Engineer: The target is an anti-sigma factor from an Actinomycetota bacterium, possibly just one domain: MEETENQIHVELPVKKEYARLLRLIVSGVASRMNFDLDGVDDLKIAVEEAYLMAMRGKVNSPLKTSFDMMADRLQITFQGTTRSQAGTEDQKENFGNFILDAVVDEMEINQSNTDFNVRMVKYL

The starting antibody Fv, numbered sequentially along each chain: VH: EVQLVQSGAEVKKPGESLRISCKGSGYTFTSYHIEWVRQMPGKGLEWMGDIYPGNSYTTYSPSFQGHVTISADKSISTAYLQWSSLKASDTAMYYCARGLSRSRSYLAYWGQGTLVTVSS VL: DIVMTQTPLSLPVTPGEPASISCKSSQSDPNGTTVIINLTWYLQKPGQSPQLLIYWISNRASGVPDRFSGSGSGTDFTLKISRVEAEDVGVYYCQNRRDGIVTFGQGTKLEIK

In silico complex, binder last:
């Protein structure tokens, strides 16, 4: 039973070849919303970079993704577990250097011992 | 070079209408949000709302919803902030701003400000 | 309703000494594991428009001297000035956008004493 009728969930392996699948999915989702071409391109970059974050963080397969199509925004979440210990200084210090600063409007990362959670938002 | 140039200072009476403007240049106007920020005399910054001129979608701060109208005319690369009936409490400096990139999580380019004085 | 709380609200500093400004979000974080990434700092010099200083916690805007640095984790953030100069006088604001709403801190007025 779906909690919301405007949400798409995708579980996929954490492997290089699946980043393209996420780009295709977000392209389809964004095109059905009122995003213009620039917005669609930004979202494709966003999901690819977030997927690369999961790979660099050694997140276990599968990665759980959700696309929440809201009236004024698309909210995208990535969720998984990681083999890396929480509190790795390089990961924390590099949050502000993500290419995402050019393409998403809100970003939060939820980190605990073995959890990887990223929330990204792009408004219309 | 990206520039936001605002209309000049206004002196008004309570109850009068007013529209102030923000003209963007040096970039593709329809591809970036324009944000409006109020600063009351001696006070801090308050976000009022924004518009994406490409599709005219607007978002308002709950504090300003129903009190102002944000609009844009993309044919002349201009955003507007408008009151139908000014109050003395609308006396403030008003800024328009734009992000560094299409991300609107931070505001890199600011207009010079438009001082609006409302007094009886 | 998110509130960004800055401390101190007034910061008198002797030139050449360091300064530090705190910004805290009221956003709920019961597990202490959330890191707000889109945290921004502005400087408004006397008589001027605000100017972007730091974005995404720690990225300096173009032209901003390296004596300015931003840091933070969770919902708590800090702007540091390693050696205050006379030109740094003004009001510093932190800012975040969440659920479409932009919220500024109250401002910290930095003054030379």
């Amino acid at each position: 039973m779906e909690e919301t009728e405007n949400q798409i969930h995708v579980e996929l392996p954490v492997k290089k070849e699946y980043a393209r699948l996420l780009r295709l999915i977000v392209s389809g989702v964004a095109s059905r919303m009122n995003f213009d071409l620039d917005g669609v391109d930004d979202l494709k970059i966003a999901v690819e970079e977030a997927y690369l974050m999961a790979m660099r963080g050694k997140v276990n397969s599968p990665l759980k993704t959700s696309f929440d199509m809201m009236a004024d925004r698309l909210q995208i979440t990535f969720q998984g577990t990681t083999r890396s210990q929480a509190g790795t200084e390089d990961q924390k210090e590099n949050f502000g250097n993500f290419i995402l600063d050019a393409v998403v409007d809100e970003m939060e990362i939820n980190q605990s011992n073995t959890d990887f959670n990223v929330r990204m938002v792009k408004y219309l | 070079e990206v520039q936001l140039v605002q209309s000049g200072a206004e002196v008004k009476k309570p109850g009068e209408s007013l529209r102030i403007s923000c003209k963007g240049s040096g970039y593709t106007f329809t591809s970036y949000h324009i944000e409006w920020v109020r600063q009351m005399p001696g006070k801090g910054l308050e976000w009022m709302g924004d518009i994406y001129p490409g599709n005219s979608y607007t978002t308002y701060s709950p504090s300003f919803q129903g009190h102002v109208t944000i609009s844009a005319d993309k044919s002349i690369s201009t955003a507007y902030l408008q009151w139908s009936s000014l109050k003395a409490s609308d006396t403030a400096m008003y800024y328009c701003a734009r992000g560094l990139s299409r991300s609107r999580s931070y505001l890199a380019y600011w207009g010079q400000g438009t001082l609006v004085t409302v007094s009886s | 309703d998110i509130v960004m709380t800055q401390t101190p609200l007034s910061l008198p500093v002797t030139p050449g000494e360091p300064a530090s400004i705190s910004c805290k979000s009221s956003q709920s974080d019961p597990n202490g594991t959330t890191v707000i990434i889109n945290l921004t700092w502005y400087l408004q010099k006397p008589g001027q428009s605000p100017q972007l200083l730091i974005y995404w916690i720690s990225n300096r805007a173009s032209g901003v001297p390296d004596r300015f640095s931003g840091s933070g984790s969770g919902t708590d953030f800090t702007l540091k000035i390693s050696r205050v100069e006379a030109e740094d006088v003004g009001v510093y604001y932190c800012q975040n956008r969440r659920d479409g709403i932009v919220t500024f801190g109250q401002g910290t007025k930095l003054e030379i004493k």

Analyst: All structures and binding outcomes here are computed, not measured.

Engineer: Heavy-chain Arg104 rests against target Asp105 and Tyr123, its backbone hydrogen-bonding to Asp105. Does R104W weaken or strengthen the grip?

Analyst: It greatly weakens the predicted grip, leaving no reliable pose. A rigid indole probably suits this acidic spot less than flexible, positive arginine.

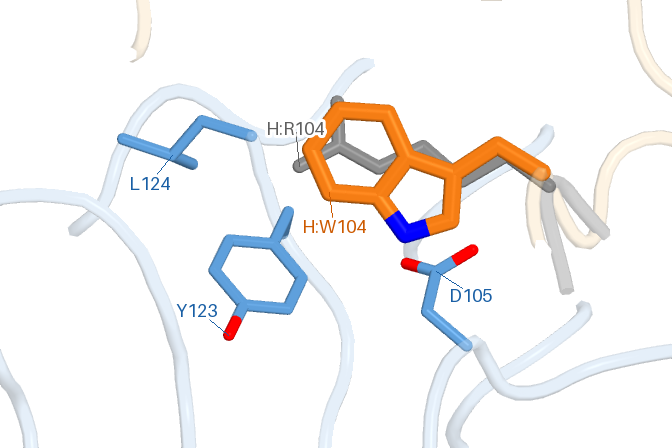
Heavy-chain R104W near Asp105 and Tyr123, with the old side chain gray, the new orange and target residues blue. The close-ups each come from a single predicted structure, whose polar contacts are dashed; the description keeps to bonds found in a majority of the models.

Engineer: Would light-chain R97G, removing an arginine that lies against target Glu106, destabilise the complex?

Analyst: Yes, severely, in the prediction. No convincing arrangement emerges; glycine may both forfeit that contact and loosen the loop.

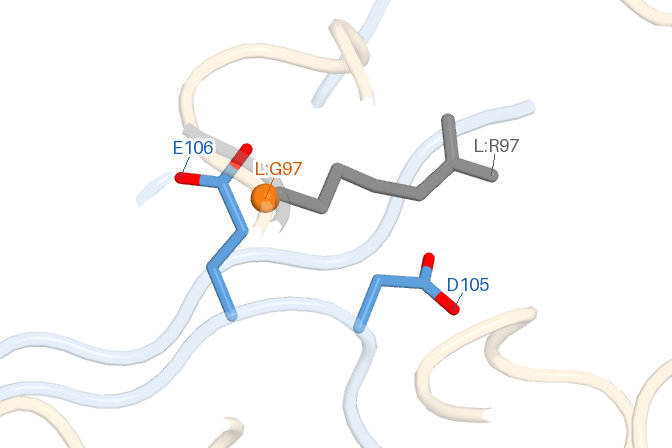
Light-chain R97G beside target Asp105 and Glu106.

Engineer: What happens with heavy-chain R102H/Y106R plus light-chain D99R? Arg102 salt-bridges target Asp42, Tyr106 hydrogen-bonds to target Asp101's backbone, and Asp99's backbone bonds to target Glu106.

Analyst: Predicted binding gets far weaker. With three mutations and no dependable structure, blame cannot be assigned.

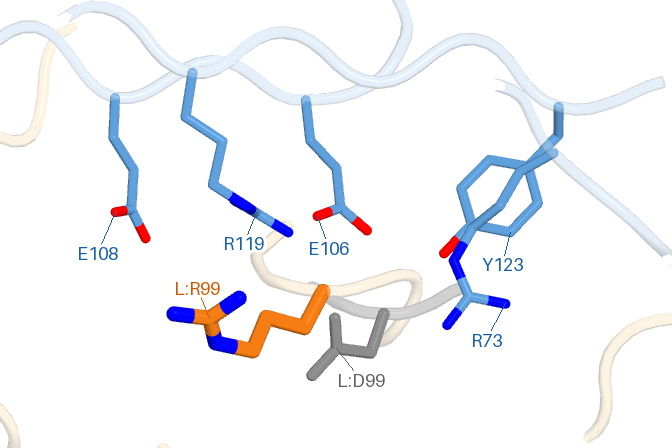
Light-chain D99R near target Glu106, Glu108 and Arg119.

Engineer: Heavy-chain Ser101 touches target Ala102 and hydrogen-bonds to its backbone. How does S101I affect the grip?

Analyst: The modelled grip is much weaker, and the placement uncertain. Isoleucine lacks the hydroxyl and may be too bulky.

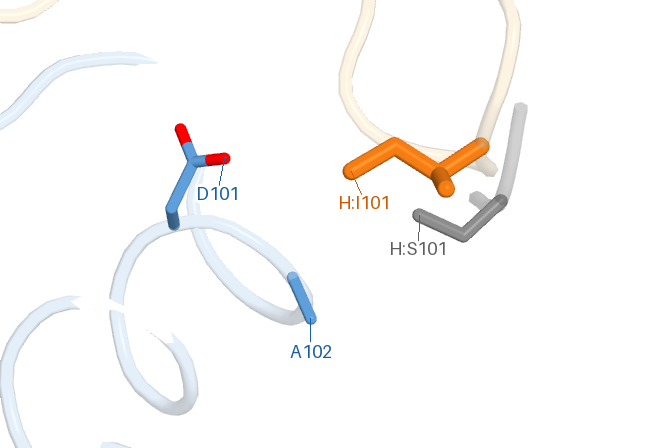
Heavy-chain S101I beside target Asp101 and Ala102.

Engineer: Light-chain Gly100 makes backbone hydrogen bonds to target Glu106 and Tyr123. Would G100F destabilise the complex?

Analyst: Yes, the prediction is far worse, with no trustworthy pose. Such a close backbone approach probably leaves no room for a ring.

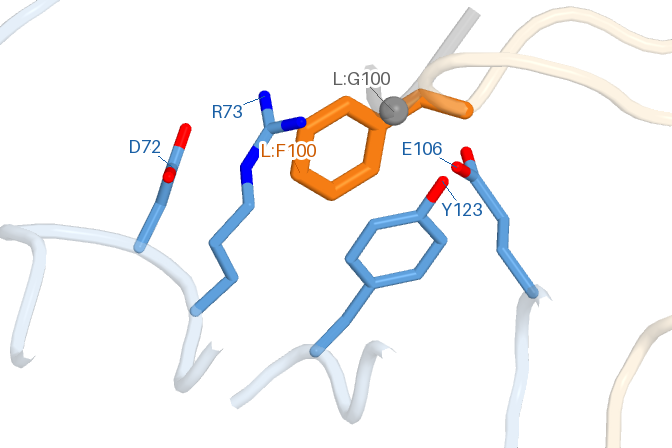
Light-chain G100F near target Glu106 and Tyr123.

Engineer: What if we go with heavy-chain R102N, replacing the arginine that contacts target Asp38 and Asp42?

Analyst: Predicted binding improves, making this the working design. The binder shifts, and Asn102's backbone hydrogen-bonds to target Lys122. Heavy-chain His33 trades target Leu124 for Asp72 and Tyr123, while heavy-chain Tyr52 and Ser101 lose hydrogen bonds. Giving up the salt bridge may permit a better overall fit.

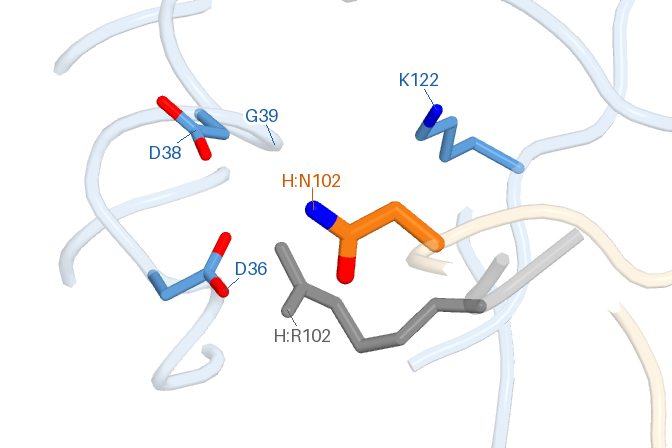
Heavy-chain R102N with target Asp38 and Lys122.

Engineer: Light-chain Asp99 now salt-bridges target Arg119 but sits near the like-charged Glu106. Does D99R alone strengthen the grip?

Analyst: It weakens the predicted grip. Arg99 pairs with target Glu108 but presses against Arg119; the pose moves, and light-chain Gln27 loses its bond to Glu108. Turning attraction to Arg119 into repulsion likely outweighs the new pair.

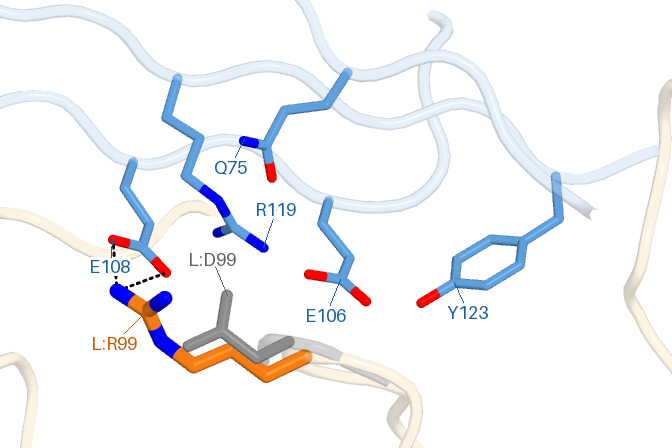
Light-chain D99R among target Glu106, Glu108 and Arg119.

Engineer: Would heavy-chain N102R with light-chain I57V/I101T destabilise the complex? Asn102 bonds to target Lys122; neither isoleucine has a steady target contact.

Analyst: Yes, it is likely destabilised. Arg102 bridges to target Asp36, Asp38 and Asp42, but heavy-chain His33 abandons Asp72 for Leu124. This suggests arginine favors the earlier fit, though the light-chain mutations, still away from the target, may contribute.

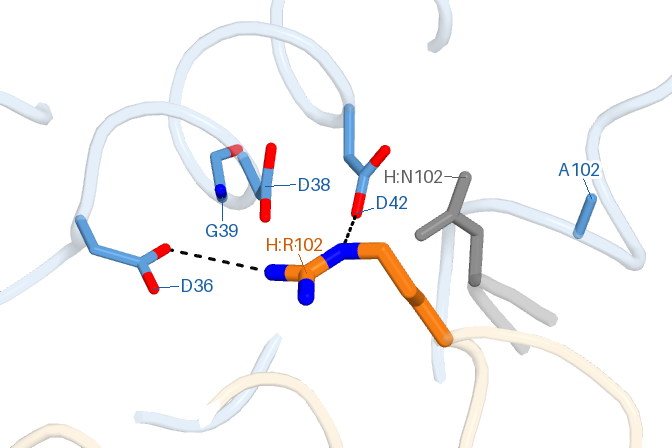
Heavy-chain N102R with target Asp36, Asp38 and Asp42.

Engineer: What happens with heavy-chain N102G/S103R/S105T? Besides Asn102's bond to target Lys122, both serines hydrogen-bond to target Asp105.

Analyst: Computed binding gets weaker. Gly102 only grazes the target, Arg103 bonds to target Ala102's backbone instead, and Thr105 lies against Asp105 and Tyr123 without bonding. Heavy-chain Arg104 also loses a salt bridge to target Asp72. The lost polar contacts plausibly matter, but no mutation is isolated.

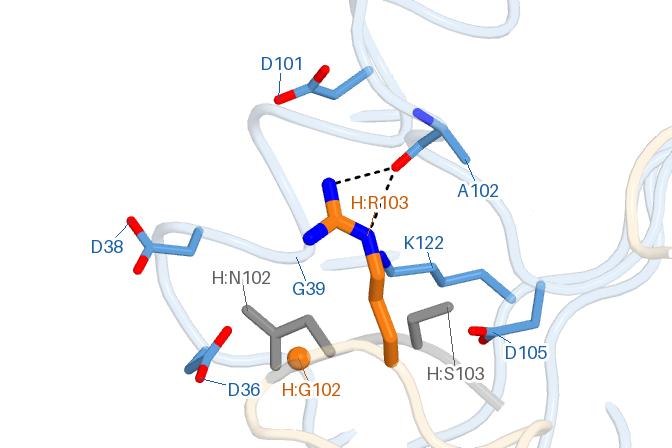
Heavy-chain N102G/S103R near target Ala102, Asp105 and Lys122.

Engineer: How do heavy-chain S31W/L100G and light-chain I37V affect the grip? Ser31 brushes target Leu124, Leu100 has no lasting contact, and Ile37 sits against target Met107.

Analyst: They strengthen it in the prediction, and all carry into the working design. Trp31 and Gly100 add no direct contact of note. Val37 keeps its packing, and both it and light-chain Asn38 gain hydrogen bonds to Met107's backbone. The smaller valine may let the loop settle against this strand, though credit belongs to the set.

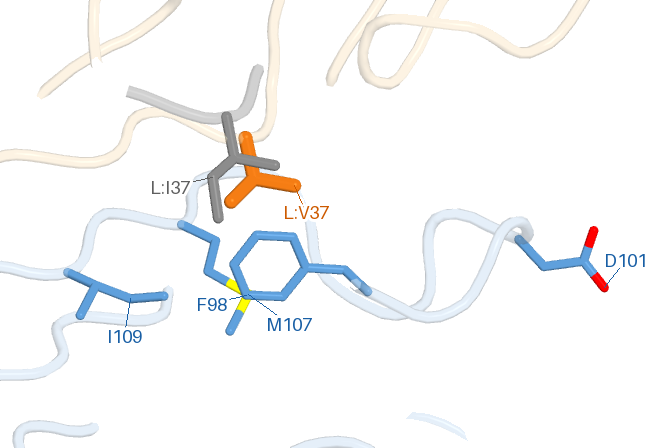
Light-chain I37V near target Met107 and Ile109.

Engineer: Would heavy-chain N55K with light-chain Q27E/D29S destabilise the complex? Asn55 hydrogen-bonds to target Ala71's backbone, Gln27 to target Glu108, and Asp29 skims target Ser112.

Analyst: Yes, markedly, by prediction. Lys55 keeps the bond and Ser29 stays peripheral, but Glu27 puts negative charge against Glu108, and both bonds to target Met107 disappear. Repulsion is a plausible, unisolated cause.

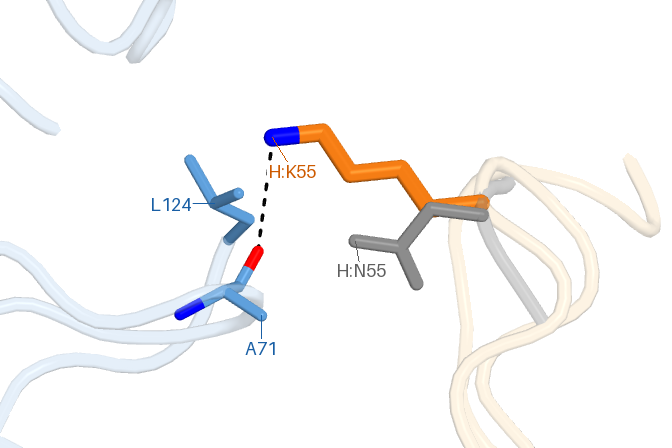
Heavy-chain N55K near target Ala71 and Leu124.

Engineer: What happens with heavy-chain S103A, removing the hydroxyl that bonds to target Asp105?

Analyst: Modelled binding weakens. Alanine hardly reaches Asp105, and the light-chain bonds to target Met107 vanish too, despite new heavy-chain contacts elsewhere. The hydroxyl probably helps align the interface.

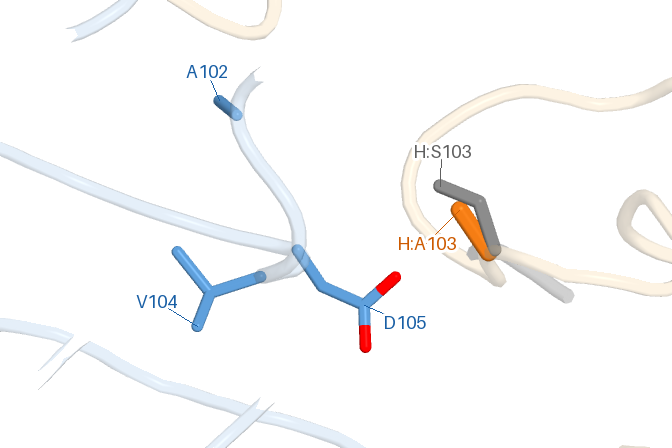
Heavy-chain S103A beside target Asp105.

Engineer: Do heavy-chain Y57W/R104V and light-chain N31R tighten or loosen the grip? Tyr57 covers target Ala71 and Asp72, Arg104 holds target Asp105 and Tyr123, and Asn31 grazes target Ser112 and Asn113.

Analyst: The predicted grip is far looser, with no credible pose. Losing Arg104 is a suspect, given R104W, but the others may share the blame.

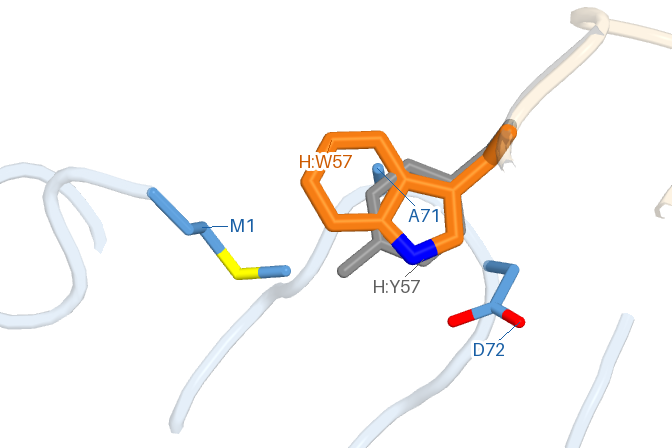
Heavy-chain Y57W near target Ala71 and Asp72.

Engineer: Would heavy-chain Y57P with light-chain T33P/S58D destabilise the complex? Tyr57 has those same contacts, Thr33 pairs backbones with target Gln111, and Ser58 has no regular partner.

Analyst: Yes, heavily; the prediction finds no reliable placement. Proline lacks a backbone NH and restricts loop shape, which could disrupt either site, but individual effects are unresolved.

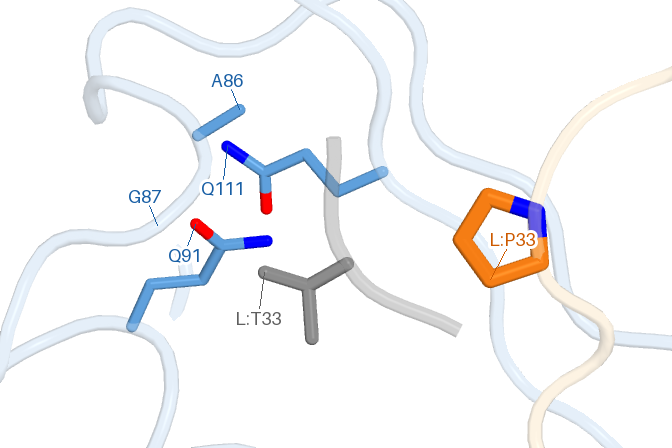
Light-chain T33P near target Gln111.

Engineer: What about light-chain R98K? Arg98 salt-bridges target Glu108, close to target Arg119.

Analyst: Predicted binding is roughly unchanged, so the working design keeps arginine. Lysine preserves both the bridge and the nearby like charge, suggesting either positive group serves.

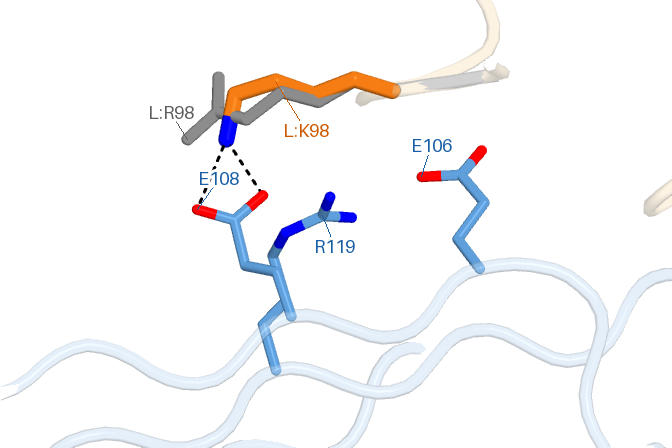
Light-chain R98K with target Glu108 and Arg119.

Engineer: Which design is best overall?

Analyst: Heavy-chain S31W/L100G/R102N with light-chain I37V, predicted to bind far better than the start, with a confidently modelled interface: VH: EVQLVQSGAEVKKPGESLRISCKGSGYTFTWYHIEWVRQMPGKGLEWMGDIYPGNSYTTYSPSFQGHVTISADKSISTAYLQWSSLKASDTAMYYCARGGSNSRSYLAYWGQGTLVTVSS VL: DIVMTQTPLSLPVTPGEPASISCKSSQSDPNGTTVIVNLTWYLQKPGQSPQLLIYWISNRASGVPDRFSGSGSGTDFTLKISRVEAEDVGVYYCQNRRDGIVTFGQGTKLEIK

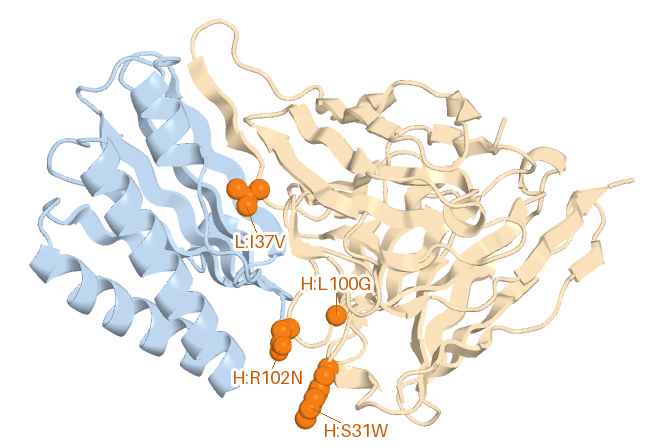
The final complex, target pale blue and binder pale orange, with side chains differing from the start as orange spheres.

Engineer: What does this target want from a binder?

Analyst: The predictions favor backbone pairing along the target's strand, with light-chain Thr33, Val35 and Val37 meeting Gln111, Ile109 and Met107. Around target Asp105 and Tyr123, they favor heavy-chain Ser103's hydroxyl and Arg104. Heavy-chain His33 and Tyr57 cover target Asp72, and position 102 does better with asparagine than arginine, despite fewer salt bridges.

On the light chain, they favor Arg97 against target Glu106, a positive residue at 98 for target Glu108, and Asp99 for target Arg119. They disfavor bulk at light-chain Gly100 and heavy-chain Ser101 and, less certainly because those mutations came in groups, an acid at light-chain 27 or prolines in contacting loops.